# Reshaping a nanobody against a bacterial CENP-V/GFA protein

The target was a bacterial CENP-V/GFA domain-containing protein, possibly a single domain of a longer chain.

Target sequence: MRTGKIIDIHCRCGYKLFRYFKAGKGRLLKCLISRLTDDFVGLTGAETFSRPMCPQCGKELGIIMMIHGEPALKLNQGTIESIRL

Starting nanobody: EVQLVESGGGLVQPGGSLTLSCAASGFTGRVLMMAWYRQAPGKKRELVAGIGSEGDTVYMDSVKGRFTISRDNAKNSVYLQMNSLRAEDTAVYYCARKEYSGGRIPRALVSWGQGTLVTVSS

The predicted pose of the binder on its target:
């Protein structure tokens, strides 16, 4: 399958964190930073191993790490509410 | 330094077609994603279409079936074929290129073009 979808990723506090170009159908565990289509947190350019936080509530969103040779945010499922189609 | 040059914008009647092009030049890292965004007057910039490193594509709902994104890796270019244009498609269209920087602290970086105007009017 070659067609992905755009999904919105929110903090459970309600803040819209980013919009993501998701290629596959499975559960979202990590987000490749290159596929963020809108970034309301400042994840683009974030350093590897940084731990970005929700701008509204301050909770940790996850950790930036290298996955398959590119930067990704490994999501903290306790903070993240994925998404409406 | 990377430079992105968009072309192909112009004035077109409703129902018409345009092909936008974006050529990248200069030193570049590994390309992760390329995309087209647009911004209408008074509105926020929005994603129109994206194409990933493996050729996977995504489109905003209002352009699905009318627009097609493609790329030519040999020419370091990305294209947007726009068919069945509507007045609501009027905007400045921007090319975005997302790259992996492999320096001391690896990170994803984004470059933007200057934009090309598309006007859809009778």
């Amino acid at each position: 399958m070659r067609t992905g979808k755009i999904i919105d990723i929110h903090c459970r506090c309600g803040y819209k964190l980013f919009r993501y170009f998701k290629a596959g159908k499975g559960r979202l565990l990590k987000c490749l930073i290159s596929r963020l289509t809108d970034d309301f947190v400042g994840l683009t350019g974030a350093e590897t191993f940084s731990r970005p936080m929700c701008p509204q509530c301050g909770k940790e969103l996850g950790i930036i790490m290298m996955i398959h040779g590119e930067p990704a945010l490994k999501l903290n499922q306790g903070t993240i509410e994925s998404i409406r189609l | 330094e990377v430079q992105l040059v968009e072309s192909g914008g112009g004035l077109v009647q409703p129902g018409g077609s345009l092909t936008l092009s974006c050529a990248a030049s200069g030193f570049t890292g590994r390309v992760l994603m390329m995309a087209w965004y647009r911004q209408a007057p008074g509105k926020k910039r929005e994603l129109v279409a994206g194409i990933g490193s493996e050729g996977d594509t995504v489109y905003m709902d209002s352009v699905k079936g009318r627009f097609t994104i493609s790329r030519d890796n040999a020419k370091n270019s990305v294209y947007l074929q726009m068919n069945s244009l509507r007045a609501e498609d009027t905007a400045v269209y921007y090319c975005a290129r997302k790259e992996y920087s492999g320096g001391r602290i690896p990170r994803a970086l984004v470059s933007w073009g200057q934009g090309t105007l598309v006007t859809v009017s009778s």

The site spanned the target's N-terminal residues, a strand carrying F21, a short helix from I33 to R35, and the stretches T44–T48 and M66–P71. The nanobody met it with all three binding loops (CDR1, CDR2 and CDR3) and some framework. Numbering is sequential along each chain.

Nothing was measured in a lab: all structures and binding effects were computed predictions. Each mutant was built on the best design so far, called the template.

## S53→F + R107→L

S53 in CDR2 grazed target R35, while R107 in CDR3 lay against target G45. With both replaced, engagement likely weakened, and the template stayed. The mutant could not be placed reliably on the target, leaving no contacts to explain the decline.

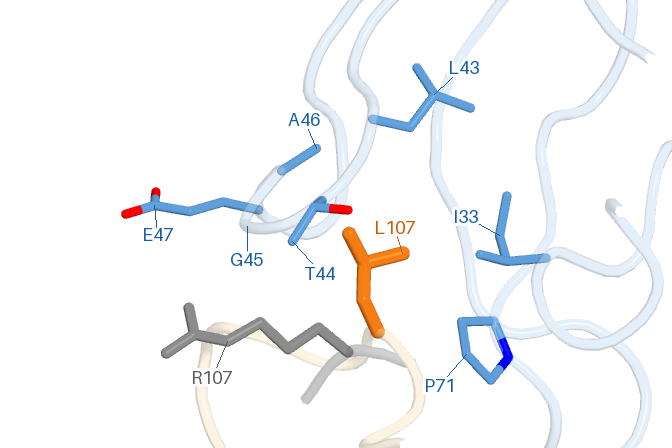
R107→L near target G45 and E47, with the old side chain gray, the new one orange and target residues blue. In every panel, a dashed line is a polar contact in that particular model; some don't hold up in repeat predictions, and the text doesn't count them.

## A108→V

A108 in CDR3 touched target I33 and shared a backbone hydrogen bond with target G45. With valine there, recognition was predicted to improve greatly, and this mutant became the template.

V108 kept both contacts and also reached target S34 and P71, while binder D56 settled against target F21. Valine's extra methyl groups probably filled space that alanine had left empty.

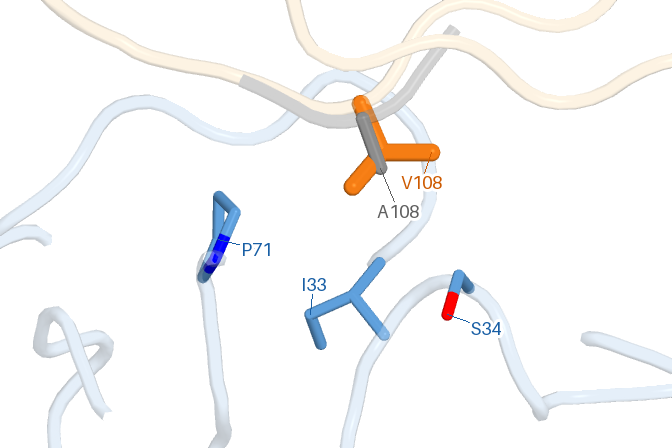
A108→V among target I33, S34 and P71.

## Y100→H

The ring of Y100 in CDR3 rested on target M66 and P71. Predicted affinity was similar with histidine, so the template was retained.

H100 instead touched target E70 and hydrogen-bonded to the backbone of target G69. Binder I105 lost its contact with target E47, and binder V108 its backbone bond. Gains and losses may have balanced.

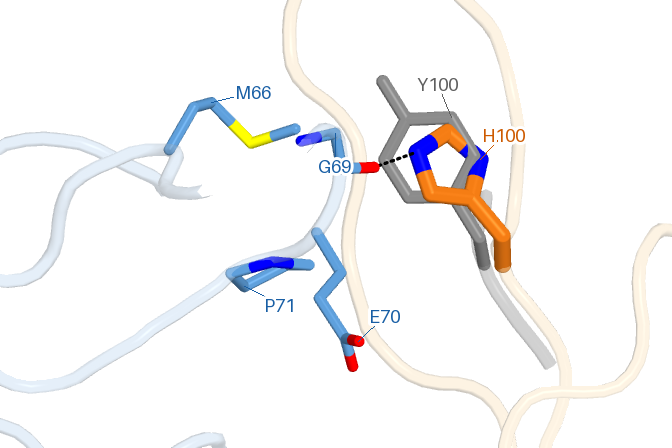
Y100→H beside target M66, G69, E70 and P71.

## R30→Y + R107→D

R30 in CDR1 hydrogen-bonded to the backbone of target G69. Binder R107 lay along target G45 and E47, forming a salt bridge with the latter. This mutant's engagement likely fell sharply, and it was dropped.

No dependable bound structure emerged. Aspartate could have been repelled by target E47, but the loss of R30 may also have mattered.

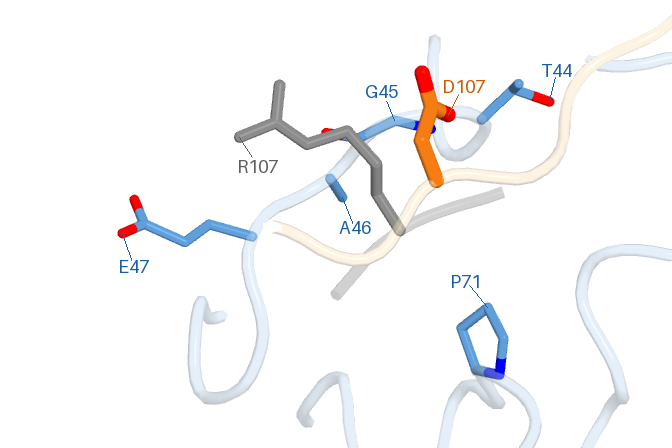
R107→D beside the target's T44–E47 loop.

## G52→T + T57→V

In CDR2, G52 scarcely reached target F21 and R35, while T57 paired its backbone with those of target R2 and G4. With both substitutions, recognition was expected to improve, and the pair entered the template.

T52 nestled against F21 and R35, and V57 kept the backbone pairing while adding contact with target M1 and T3. Target R35 switched its salt bridge from binder D56 to E54 and drew away from binder M33. A small side chain at 52 plausibly filled a gap, though neither substitution was tested alone.

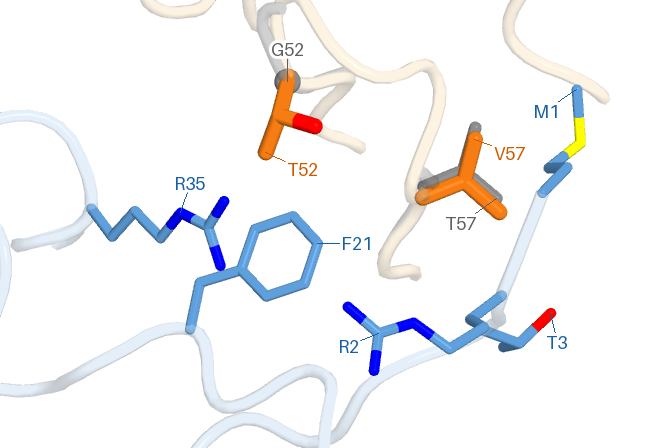
G52→T + T57→V with target M1, R2, T3, F21 and R35.

## R30→Y + Y100→W

Binder R30 bonded to target G69, and binder Y100 leaned on target M66 and P71. Modelled affinity came out far below that of the template, which was kept.

W100 preserved the ring contacts, but Y30 found no stable partner, and binder P106 lost its hydrogen bond to target T48. Both mutants carrying Y30 had fared badly, suggesting that the arginine was useful without isolating its effect.

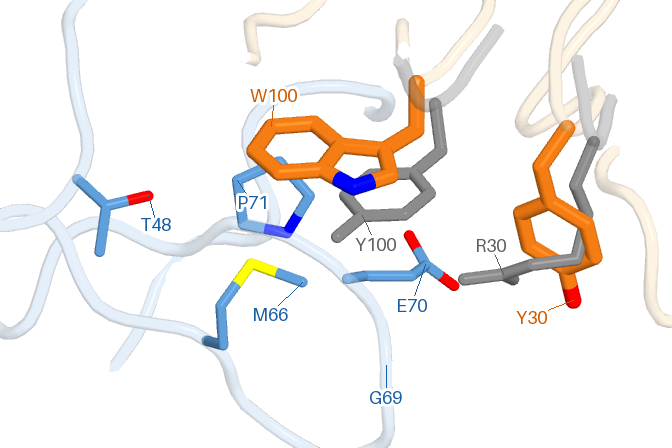
R30→Y + Y100→W near target T48, M66, G69 and P71.

## L32→A + V108→Q

L32 in CDR1 sat against target S34 and E70. Binder V108 touched target I33 and P71 and bonded to the backbone of target G45. Engagement likely faded substantially, so neither substitution was kept.

A32 hardly reached its former partners. Q108 traded valine's contacts for target T44 and a hydrogen bond to the backbone of target S34, and binder I105 and P106 lost contacts too. New polar bonds apparently could not replace a close nonpolar fit.

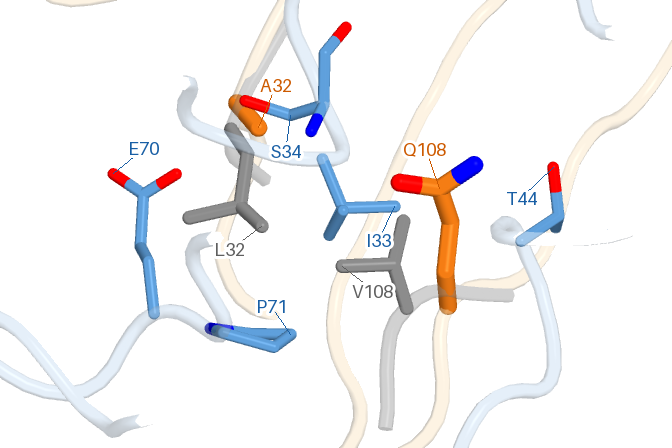
L32→A + V108→Q with target I33, S34, T44, E70 and P71.

## L32→N + I105→D

Binder L32 covered target S34 and E70, and I105 in CDR3 rested on target E47. With both made polar, recognition was predicted to deteriorate severely, and the template stood.

N32 hydrogen-bonded to S34 and E70, and D105 to target T48, but binder P106 and V108 lost their backbone bonds to the target. Burying polar groups means stripping away their water, and that cost, along with an acid near E47, may have outweighed the new bonds.

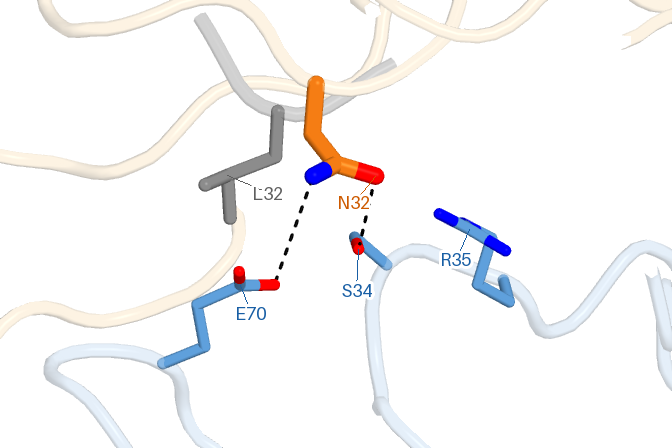
L32→N beside target S34, R35 and E70.

## M33→L + V108→A

M33 in CDR1 touched target F21, while binder V108 met target I33, P71 and G45. The mutant's predicted affinity was much lower, and it was set aside.

L33 still reached F21, but A108 held only I33, and binder R107 lost its salt bridge. Given the earlier gain from valine alone, the return to alanine was the likelier cause.

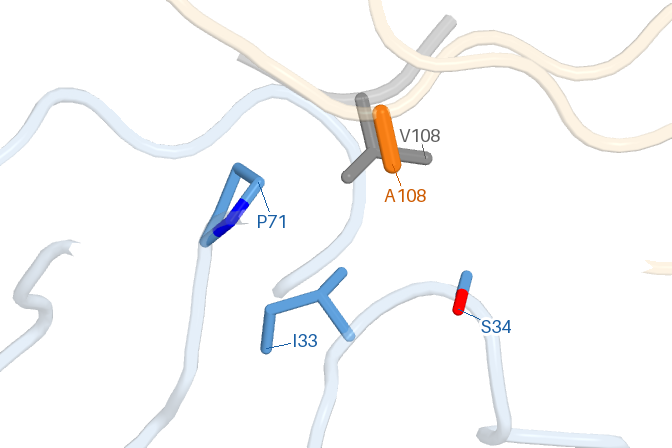
V108→A among target I33, S34 and P71.

## G29→Y + V57→T

G29 in CDR1 had no lasting target contact. Binder V57 touched target M1 and T3 and paired with the backbone of target R2 and G4. Engagement likely held steady, and the template was unchanged.

Y29 found no regular partner either. T57 gave up the side-chain contacts but kept the pairing, hinting that G52→T had supplied more of the earlier CDR2 gain.

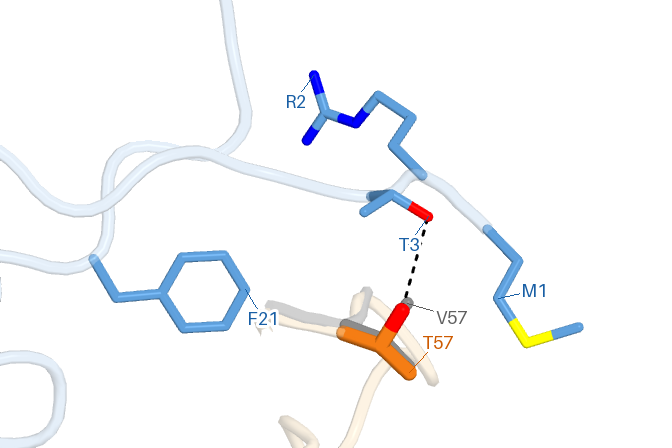
V57→T near target M1, R2, T3 and F21.

## E54→D

E54 in CDR2 formed a salt bridge with target R35 but also sat near the negative charge of target E70. With the shorter acid, recognition was expected to remain about the same, and glutamate stayed.

D54 only brushed R35. Losing an attraction and a repulsion together may have left little net change.

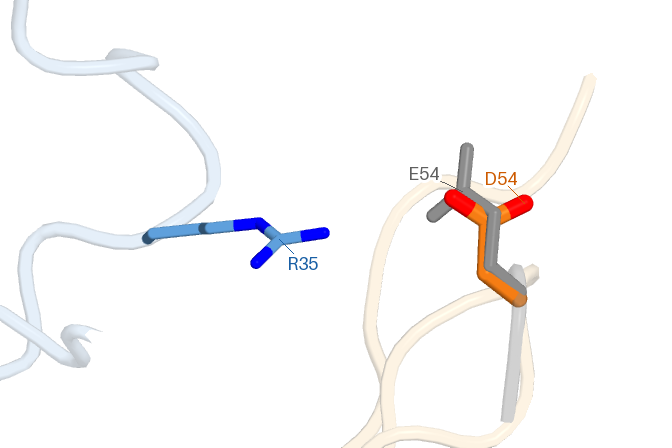
E54→D beside target R35.

## V57→Y + R107→K

Binder V57 lay along the target's N-terminus, while binder R107 touched target G45 and paired with the charge of target E47. Computed affinity was lower than the template's, so the pair was rejected.

Y57 kept the backbone pairing and hydrogen-bonded to target T3, but lost target M1. K107 retained G45 without the salt bridge. Either the bulky ring or the missing charge pair could have been responsible.

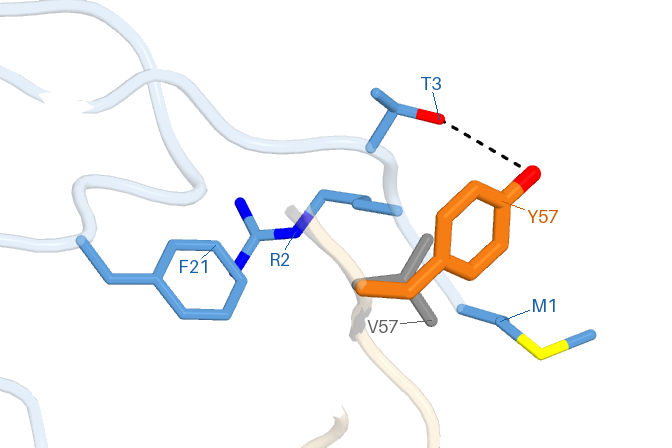
V57→Y near target M1, R2, T3 and F21.

## Y100→E + P106→S

In CDR3, Y100 rested on target M66 and P71. P106 also touched M66, and its backbone hydrogen-bonded to target T48. Engagement likely strengthened, making this mutant the template.

E100 made only glancing contact, while S106 kept proline's interactions and added a backbone-to-backbone bond with T48. Unlike proline, serine has a backbone NH to donate, which could explain the gain, although a contribution from E100 could not be excluded.

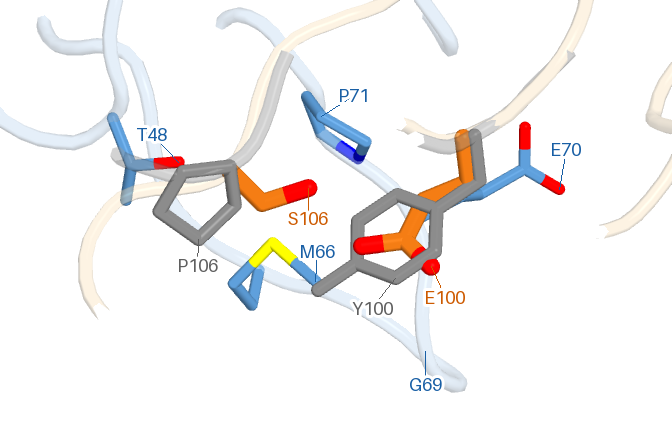
Y100→E + P106→S with target T48, M66, G69 and P71.

## T52→F + Y59→N

In CDR2, T52 fitted against target F21 and R35, whereas Y59 had no consistent target partner. Once both were changed, recognition was predicted to worsen, and the template remained.

F52 touched the same residues, and N59 made no stable contact. Binder D56 regained its salt bridge to R35, but binder M33, L47 and D56 lost target F21, I6 and A23, respectively. The larger ring may have wedged the surfaces apart.

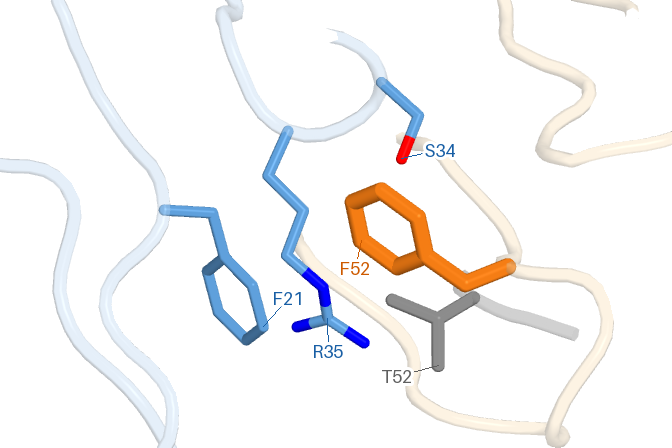
T52→F beside target F21, S34 and R35.

## M33→Y + V108→N

Binder M33 now contacted target F21, S34 and R35, while binder V108 met target I33, S34, P71 and G45. Expected affinity dropped far below the template's, and the mutant was discarded.

Its position on the target was too uncertain to interpret. Asparagine may have suited valine's largely nonpolar niche poorly, and tyrosine may have crowded the target helix.

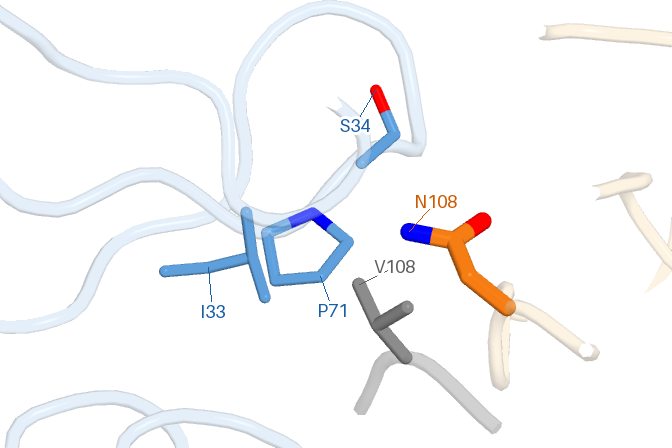
V108→N among target I33, S34 and P71.

## K98→Y + V108→Y

K98 in CDR3 hydrogen-bonded to the backbone of target S34 and L36, and binder V108 occupied its niche by target I33, S34 and P71. Engagement likely weakened drastically, and neither tyrosine was adopted.

No trustworthy complex was obtained. Two large rings probably overfilled the space beside the helix, while also removing lysine's charged hydrogen-bond donor.

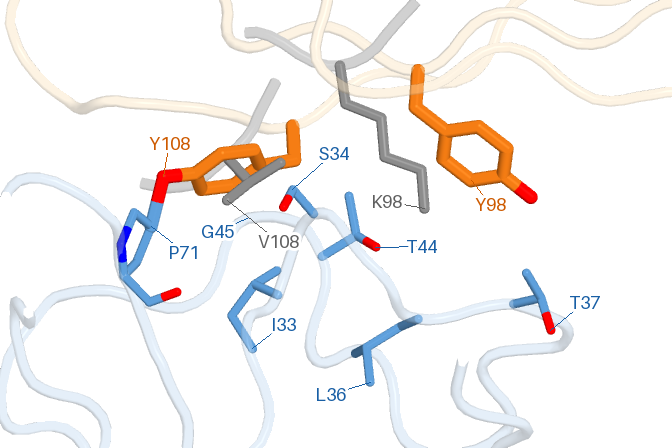
K98→Y + V108→Y near target I33, S34, L36, G45 and P71.

## M33→L + R107→K

Binder M33 lay against target F21, S34 and R35, and binder R107 against target G45 and its salt-bridge partner E47. With these substitutions, recognition was predicted to continue essentially unaltered, so the template stayed.

L33 kept F21 and R35, and K107 touched both G45 and E47 without the salt bridge. Similar side chains seemed adequate, and the bridge dispensable. That made V57→Y the stronger suspect in the earlier lysine mutant.

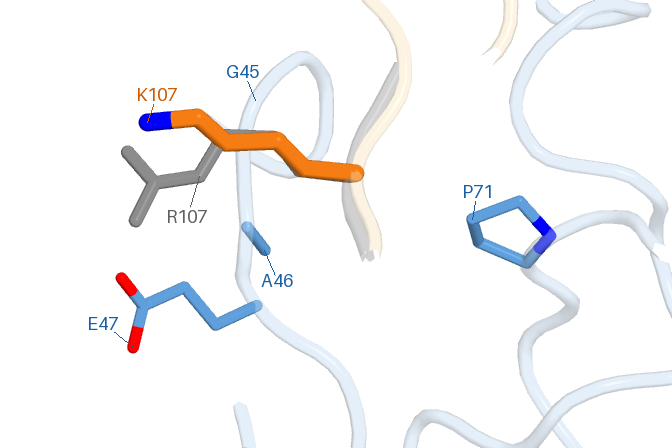
R107→K beside target G45, A46, E47 and P71.

## M33→L + K98→T

Binder M33 again started against target F21, S34 and R35, while binder K98 bonded to the backbone of target S34 and L36. Predicted affinity was far lower, and the pair was not kept.

L33 held only F21, and T98 touched S34 without either hydrogen bond. Since leucine had just been tolerated, the probable cause was threonine's inability to reach as far as lysine.

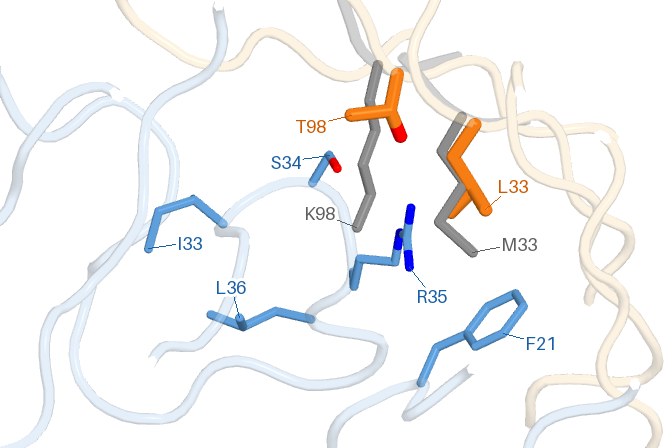
M33→L + K98→T with target F21 and I33–L36.

## The final design

The best design combined G52→T + T57→V + Y100→E + P106→S + A108→V. It was predicted to bind far better than the starting nanobody, with a confidently modelled interface.

Final sequence: EVQLVESGGGLVQPGGSLTLSCAASGFTGRVLMMAWYRQAPGKKRELVAGITSEGDVVYMDSVKGRFTISRDNAKNSVYLQMNSLRAEDTAVYYCARKEESGGRISRVLVSWGQGTLVTVSS

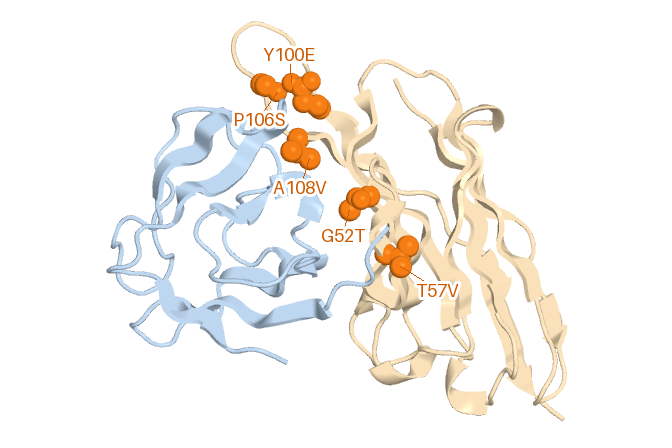
The final complex, with the target pale blue, the nanobody pale orange and side chains that differ from the start as orange spheres.

## What this target wants from a binder

The predictions most clearly favored a compact, branched, nonpolar residue at binder position 108, with valine fitting against target I33, S34 and P71. Around the same helix, they favored a long hydrogen-bond donor at 98 (lysine), leucine at 32, methionine or leucine at 33, and a small threonine at 52, although that evidence came from paired substitutions.

Backbone bonds supported the edges of the modelled site, linking binder 57 to target R2 and G4, binder 108 to target G45, and binder S106 to target T48. The better designs also kept arginine at 30 and a positive side chain at 107, near target E47. Position 54 accepted either acid, and 100 did not appear to need a ring.

The predictions argued against shrinking position 108, making it polar or giving it a ring, and against shortening K98 or L32. Mutants with aromatic residues at 30, 33, 52, 53 or 57, or acids at 105 or 107, also fared worse. Extra side-chain hydrogen bonds did not appear to repay the loss of a snug nonpolar fit and backbone pairing.